# Designing a Nanobody Against UPF0102 Protein BGO76_02070

The target is UPF0102 protein BGO76_02070 from unclassified Caedibacter.

Target sequence: MQAERKGRWAERISRILLRLKGYQILATRYKTPVGEIDIIAKRRKILAIIEVKARSTQSLALESLGFSQQQRIQRAATWFLSKNPKLASLQVRFDIILVLPLRWNHLQNMWFIQNGD

Starting nanobody, numbered sequentially: QVQLVESGGGSVQAGGSLRLSCAASGNISNIDMFGWFRQAPGKEREGVAALITSDGSTYYADSVKGRFTVSLDNAKNTVYLQMNSLKPEDTALYYCAAFPNYRSVRRPTFRIKIYWGQGTQVTVSA

Backbone model:
Amino acid sequence: MQAERKGRWAERISRILLRLKGYQILATRYKTPVGEIDIIAKRRKILAIIEVKARSTQSLALESLGFSQQQRIQRAATWFLSKNPKLASLQVRFDIILVLPLRWNHLQNMWFIQNGD
Amino acid sequence: QVQLVESGGGSVQAGGSLRLSCAASGNISNIDMFGWFRQAPGKEREGVAALITSDGSTYYADSVKGRFTVSLDNAKNTVYLQMNSLKPEDTALYYCAAFPNYRSVRRPTFRIKIYWGQGTQVTVSA
């Protein structure tokens, strides 16, 4: 109960933040057979695939984003685009919104792992 | 570049079976997932089944669970959809899709490319 209420509050704050930044919210808690996305939003030519993390510190929030969760989010994003072909021209960016006790951060492009050259 | 060619569609009476095939060719080494989708006249396209290439995991829409099975023959680079206990509601144009793995992308933003086949018609009569 406490964790669920905190998560809904964090998602609400995140939607407000995104709207203030000029994003159009396309979906929230988007579920597919292959994964789930907290928020899908767009601004100009960017399609933002957003994970919301509410933790006590930024390091704990970033540590909670695991490799398998990243894969499921990516698969859910491709699923979304398969059903929304008019959005196929958009550039996709994978973001985290961190909701901390007294602040929040929108961290863009935080969880793609790049291999060496 | 990936090319997908579906086959195996046709007409069948309710209760019957069909097996769809999707032959994949081209640069297929970076495909993360194959999916089957369908679109009936006047309806939105819906996902039917998916197969993860790395571990063989499969996923199904609730409407087809227990009746449809997706599989991959790696030697032939062919994805199958075995459709059993077919119903008139399964009538649709069926598409194979291939989803690339974007794990190694180094750009801050990128366009997601989904490869689609031409589709194969399945018609189930009462």

All structures and binding effects reported here are computed, not measured.

## CDR3 and the helical face

The first variant changes the nanobody's Phe99 to Tyr and Arg103 to Leu. Phe99 lies against target Thr78 and Ser82, and Arg103 against target Phe67. The interface is predicted to bind better, making this the incumbent, or best design so far. Tyr99 hydrogen-bonds to target Ser82, while Leu103 nestles among target Phe67, Gln70, Gln71 and Trp111 and makes a backbone hydrogen bond to Gln74. Either the hydroxyl or the nonpolar packing could be responsible.

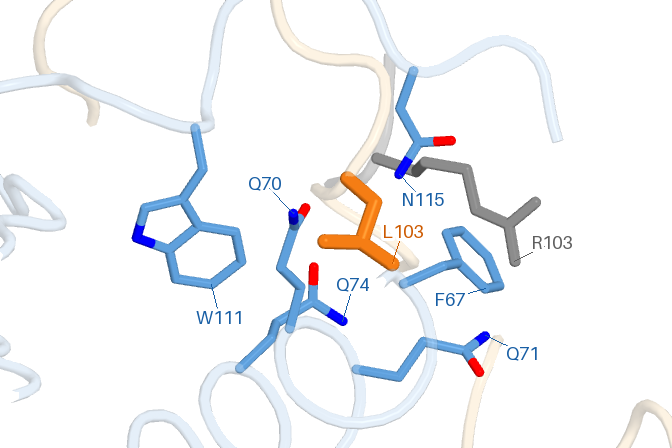
Arg103 (old, gray) to Leu (new, orange), with target residues including Phe67, Gln74 and Trp111 in blue. Dashes in these pictures mark polar contacts in a single prediction; the discussion ignores those that don't recur across predictions.

Next, Pro100 changes to Ser and Tyr102 to Val. Pro100 grazes target Gln74, with which Tyr102 shares a backbone hydrogen bond. The pair likely strongly disfavors complex formation. No reliable pose emerges; losing proline's rigidity may unsettle the loop.

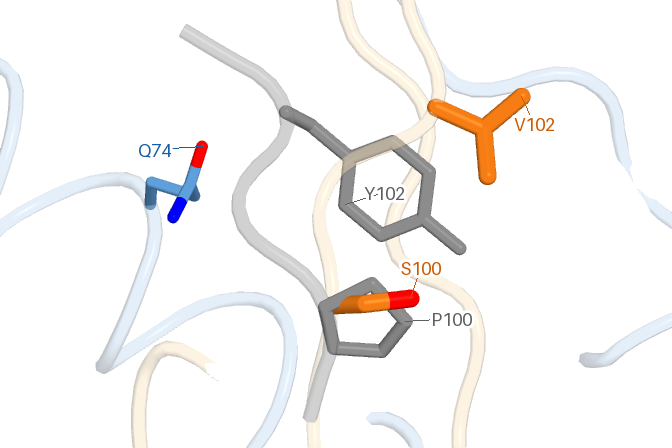
Tyr102 to Val and Pro100 to Ser near target Gln74, overlaid on the earlier pose.

Met33 to Trp, in CDR1, accompanies Arg106 to Ser. Met33 rests on target Val34 and Arg75, whereas Arg106 only brushes target Phe112. The predicted binding call is a loss. Trp33 keeps methionine's partners, reaches target Trp79 and hydrogen-bonds to Thr78, so the contacts do not explain the result.

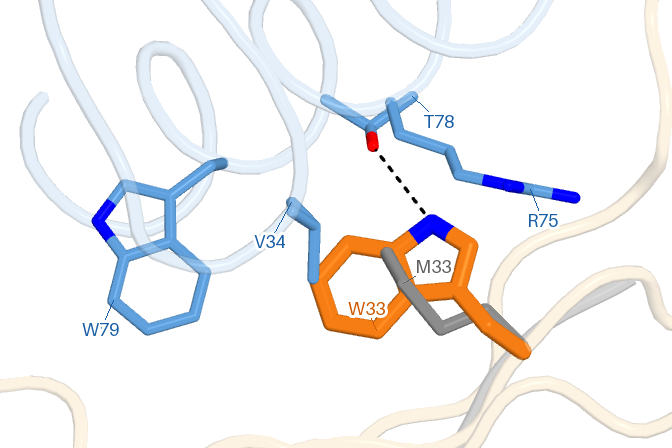
Met33 to Trp, with target Val34, Arg75, Thr78 and Trp79.

## Target Trp79 and the strand edge

Ala50 to Trp, in CDR2, is paired with Arg111 to Lys, in CDR3. Ala50 touches target Trp79, and Arg111 target Ser89. Predicted binding is up, and the variant becomes the incumbent. Trp50 offers target Trp79 a broader nonpolar surface, a plausible benefit, while Lys111 moves to target Gln91. Framework Phe37 shifts from target Trp79 and Ser82 to Lys83.

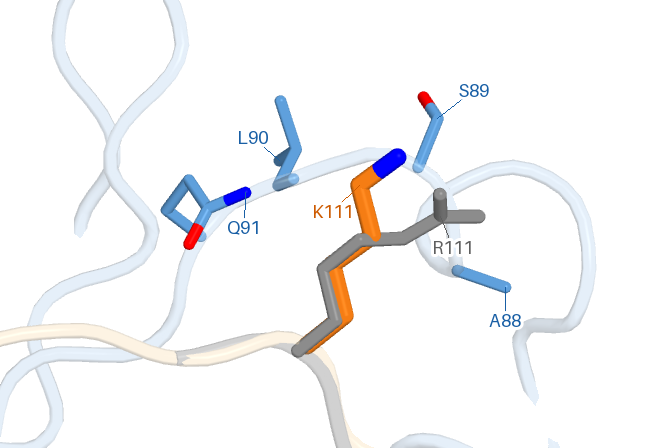
Arg111 to Lys, with target Ala88, Ser89, Leu90 and Gln91.

Three CDR3 changes follow: Tyr102 to Lys, Phe110 to Leu and Ile114 to Leu. Tyr102 contacts target Gln74 and Thr78, and Ile114 target Thr78 and Ser82. Phe110 lies on target Phe94 and makes backbone hydrogen bonds to Gln91 and Val92. The modelled interface binds far worse. Without a dependable pose, no single change can be blamed.

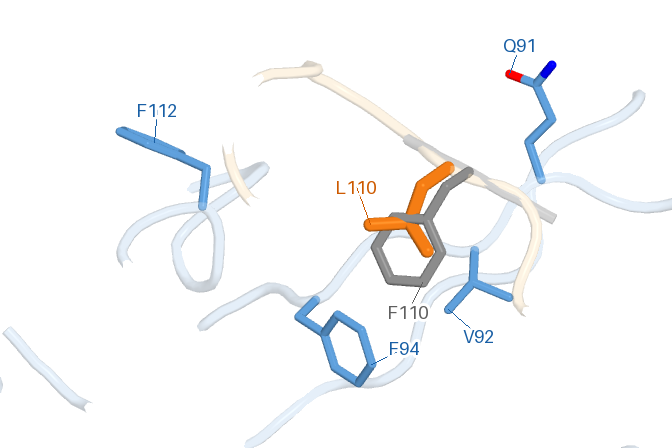
Phe110 to Leu, with target Gln91, Val92, Phe94 and Phe112.

Another variant reverts Trp50 to Ala, Leu103 to Arg and Lys111 to Arg. These residues meet target Trp79, the patch around Phe67, and Gln91, respectively. The reversions likely disfavor complex formation. Arg103 keeps target Phe67 but exchanges Gln70, Gln71 and Gln74 for Ile113 and Gln114, perhaps because its long, charged side chain suits the patch less well.

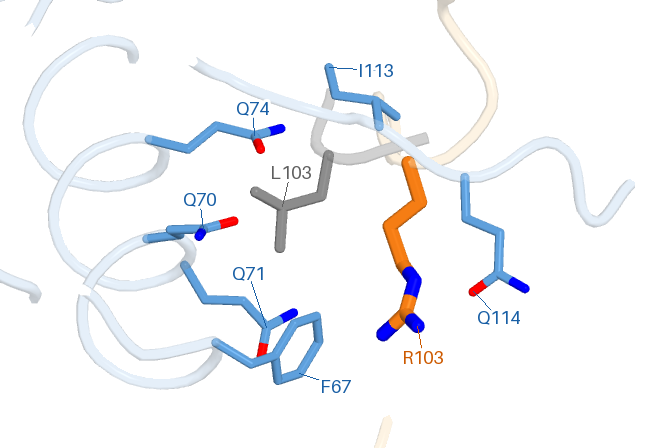
Leu103 to Arg, with target residues including Phe67, Gln70, Ile113 and Gln114.

## The middle of CDR3 and its CDR2 neighbors

Tyr102 to Thr comes with Arg106 to Lys and Arg107 to Gln. Tyr102 contacts target Gln74 and Thr78, while the arginines skim the target's C-terminal region. The computed binding call is a gain, and all three changes enter the incumbent. Thr102 keeps the backbone hydrogen bond to target Gln74 and adds a side-chain one, which may steady the loop. Lys106 and Gln107 remain peripheral, but neighboring Pro108 settles onto target Asn109 and Phe112.

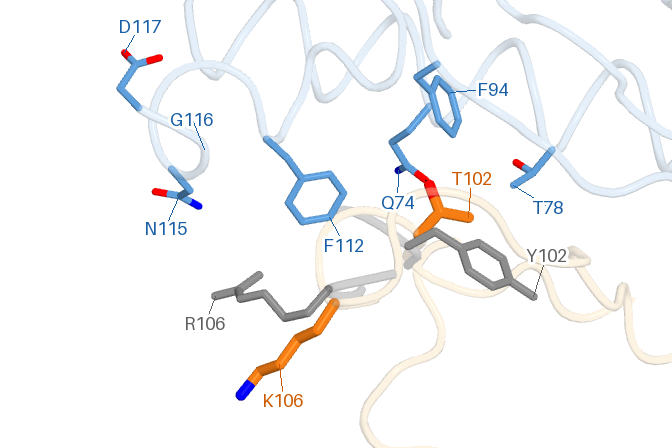
Tyr102 to Thr and Arg106 to Lys, with target residues including Gln74, Thr78 and Phe112.

Tyr59 to Arg, in CDR2, joins Pro108 to Asp and Phe110 to Gly. Tyr59 covers target Pro33 and Val34, Pro108 target Asn109 and Phe112, and Phe110 target Phe94. Predicted binding is sharply down. The model finds no convincing pose, plausibly because rings on largely nonpolar surfaces give way to charges or no side chain.

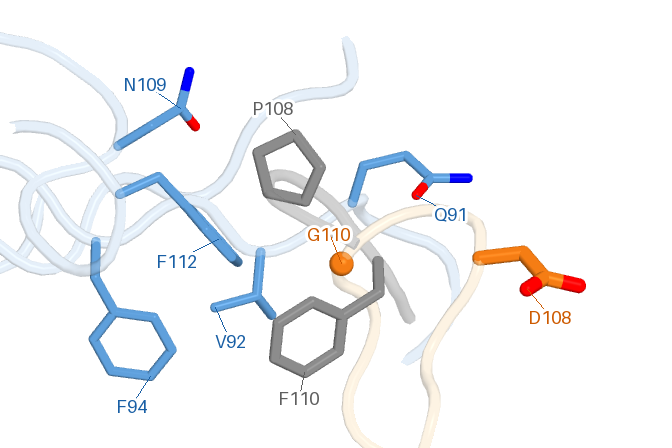
Pro108 to Asp and Phe110 to Gly, overlaid on the earlier pose, with target Phe94, Asn109 and Phe112.

Trp50 to Ala and Lys111 to Arg are now tried as a pair. Trp50 spans target Trp79 and Lys83, and Lys111 touches target Gln91. The interface is expected to bind far worse. Ala50 scarcely reaches target Trp79, whereas Arg111 retains target Gln91 and adds Ser89, suggesting that the missing indole matters more.

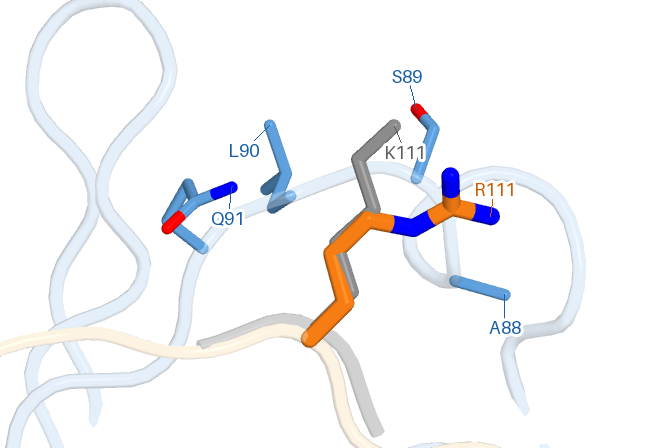
Lys111 to Arg, with target Ala88, Ser89, Leu90 and Gln91.

## Side-chain size along the helix and strand

Ser54 to Ile, in CDR2, is combined with Tyr99 to Leu and Leu103 to Phe. Ser54 grazes target Arg75, Tyr99 hydrogen-bonds to target Ser82, and Leu103 occupies the target's Phe67 patch. The combination likely disfavors complex formation. Ile54 finds no lasting partner, Leu99 loses target Ser82, and Phe103 leaves target Phe67, Gln70 and Trp111 while gaining Arg75, possibly being too bulky for leucine's place.

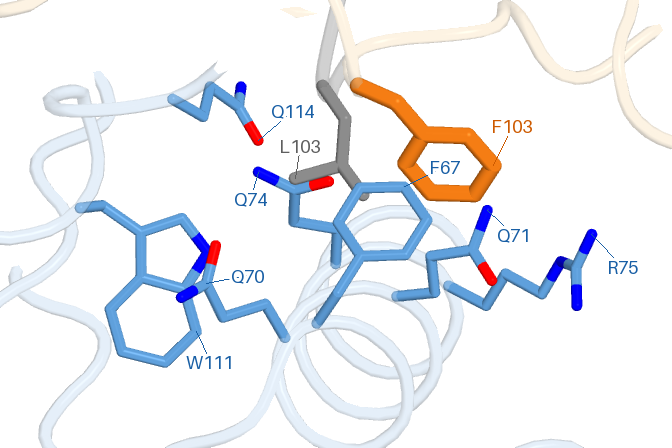
Leu103 to Phe, with target residues including Phe67, Gln71, Arg75 and Trp111.

Tyr99 to Phe and Thr102 to Tyr restore two starting residues. The outgoing side chains hydrogen-bond to target Ser82 and Gln74, respectively. The predicted binding call is a large loss. Phe99 keeps its packing and Tyr102 its backbone bond, but both side-chain bonds vanish, as does that between binder Asp32 and target Gln74. These polar links therefore appear important collectively.

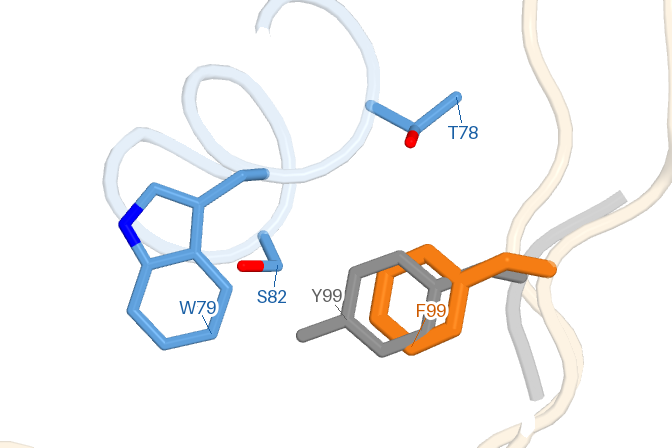
Tyr99 to Phe, with target Thr78, Trp79 and Ser82.

Trp50 to Gly and Phe110 to Leu replace the rings on target Trp79 and Phe94, respectively. Computed binding is steeply down. Gly50 has no steady contact, and Leu110 keeps the backbone pairing with target Val92 but loses Phe94. Backbone pairing apparently cannot compensate for the lost aromatic packing.

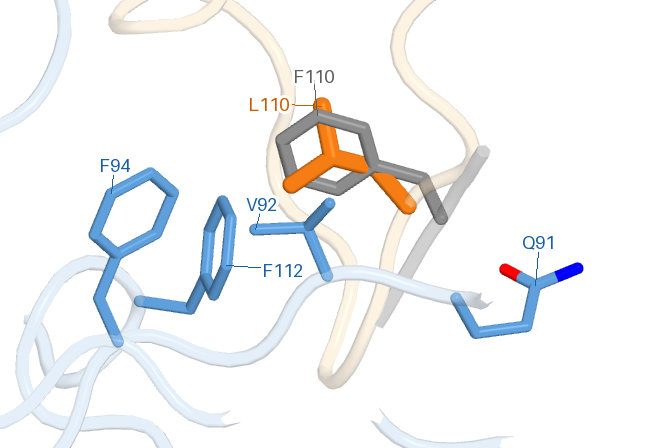
Phe110 to Leu, with target Gln91, Val92, Phe94 and Phe112.

Trp50 to Ala returns with Lys106 to Arg and Lys111 to Thr. Trp50 rests on target Trp79 and Lys83, Lys106 brushes target Phe112, and Lys111 meets target Gln91. The interface is predicted to bind much worse. Arg106 now leans on target Phe112 and Thr111 hydrogen-bonds to target Gln91, but Ala50 makes only glancing contact, again implicating the lost tryptophan.

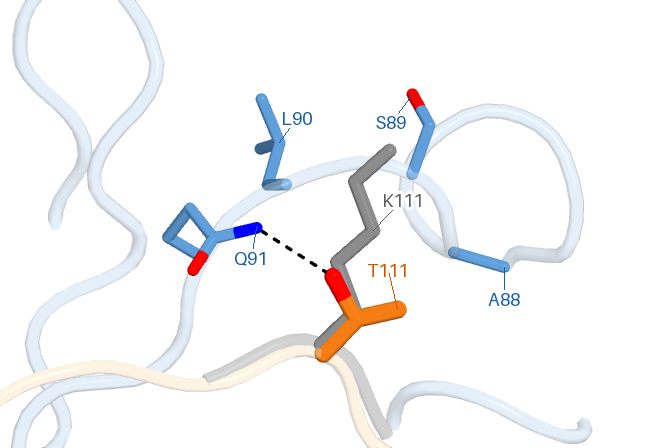
Lys111 to Thr, with target Ala88, Ser89, Leu90 and Gln91.

## Around target Gln74 and Phe94

Thr102 to Ser accompanies Gln107 to Leu. Thr102 bonds to target Gln74 through backbone and side chain, while Gln107 skims target Phe112. The pair likely disfavors complex formation. Leu107 stays peripheral, and Ser102 keeps only the backbone bond, hinting that threonine's methyl group helps orient its hydroxyl.

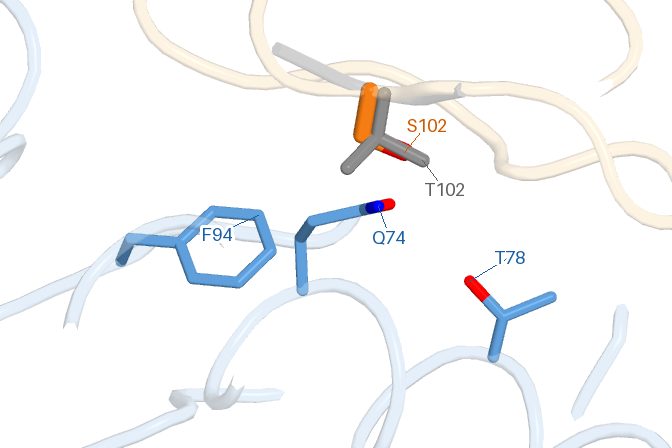
Thr102 to Ser, with target Gln74, Thr78 and Phe94.

Tyr99 to Leu is paired with Leu103 to Asn. Tyr99 engages target Thr78 and Ser82, and Leu103 the patch including target Phe67 and Trp111. The modelled binding call is a heavy loss. Leu99 retains only target Thr78, and Asn103 only a backbone hydrogen bond to target Gln74. A polar amide probably cannot reproduce leucine's packing.

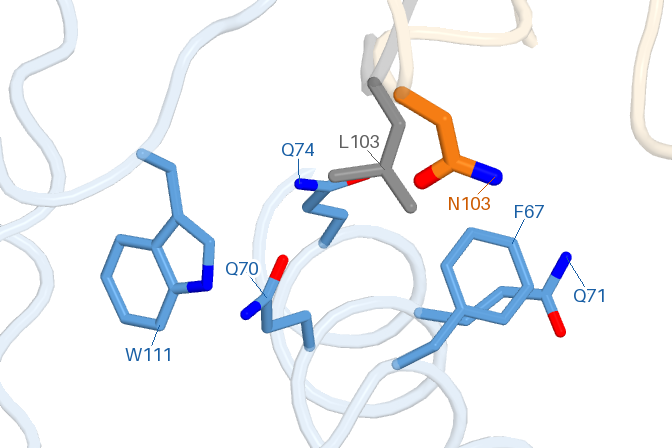
Leu103 to Asn, with target Phe67, Gln70, Gln71, Gln74 and Trp111.

Tyr59 changes to His and Phe110 to Tyr. Tyr59 lies over target Pro33 and Val34, while Phe110 meets target Val92 and Phe94. Predicted binding is down. Both new rings keep those partners, so their contacts offer no clear explanation, although binder Pro108 loses target Phe112.

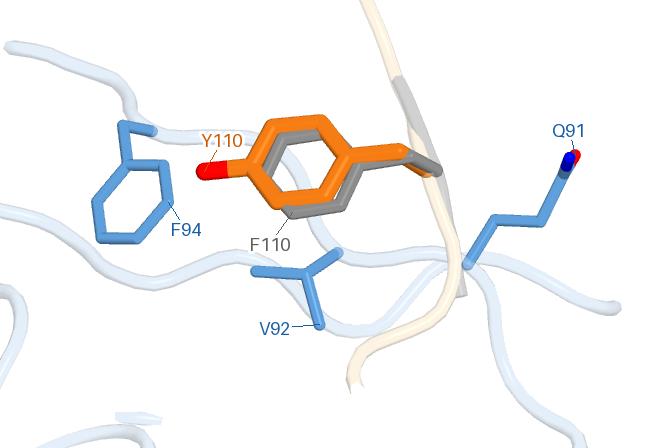
Phe110 to Tyr, with target Gln91, Val92 and Phe94.

Ser54 to Tyr and Asn101 to Gln enlarge residues that lightly touch the target, the former at Arg75 and the latter at Gln71 and Gln74. The interface is computed to bind far worse. Tyr54 gains packing against target Arg75, and Gln101 only grazes target Gln71. Binder Asp32 loses its hydrogen bond to target Gln74 and binder Met33 leaves target Val34, suggesting that the added bulk displaces CDR1.

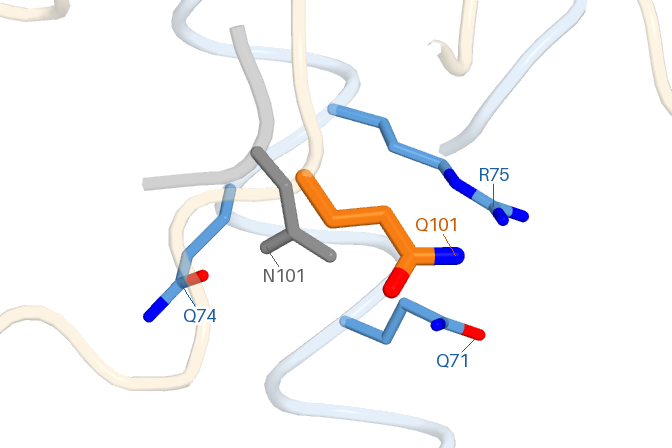
Asn101 to Gln, with target Gln71, Gln74 and Arg75.

## What the target wants from a binder

The best design carries Trp50, Tyr99, Thr102, Leu103, Lys106, Gln107 and Lys111. It has a confidently modelled interface and is predicted to bind far better than the starting nanobody.

Final sequence: QVQLVESGGGSVQAGGSLRLSCAASGNISNIDMFGWFRQAPGKEREGVAWLITSDGSTYYADSVKGRFTVSLDNAKNTVYLQMNSLKPEDTALYYCAAYPNTLSVKQPTFKIKIYWGQGTQVTVSA

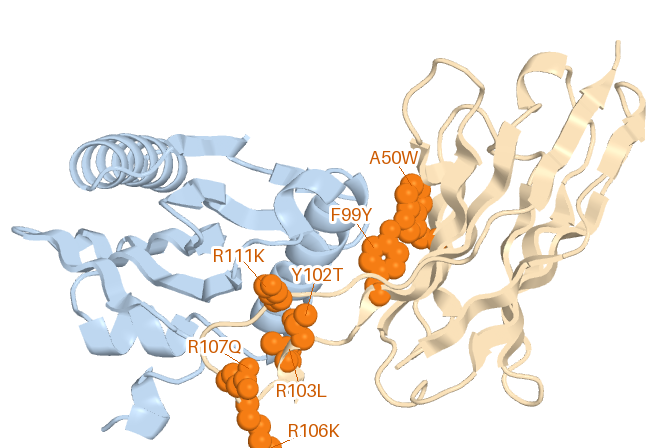
The final complex, with the target pale blue, the binder pale orange and side chains differing from the start as orange spheres.

On the helical face, the predictions favor a large aromatic at binder position 50 against target Trp79, tyrosine at 99 bonding to target Ser82, threonine at 102 bonding to target Gln74, and leucine at 103 beside target Phe67 and Trp111. At the strand edge, they favor Phe110, which covers target Phe94 while its backbone pairs with Val92. Because changes always come in groups, each preference is an inference.

The favored design also retains Asp32 in a salt bridge with target Arg75, Met33 and Tyr59 at the target's Val34 loop, prolines at 100 and 108, and Ile112 and Ile114 against target Thr78. Binder positions 106 and 107 contribute little direct contact.

The predictions argue against shrinking position 50, removing the hydroxyl at 99, making 103 polar or bulkier, stripping the ring from 110, or enlarging 54 and 101 together. Extra contacts alone, as with Trp33 and Tyr54, do not ensure better predicted binding.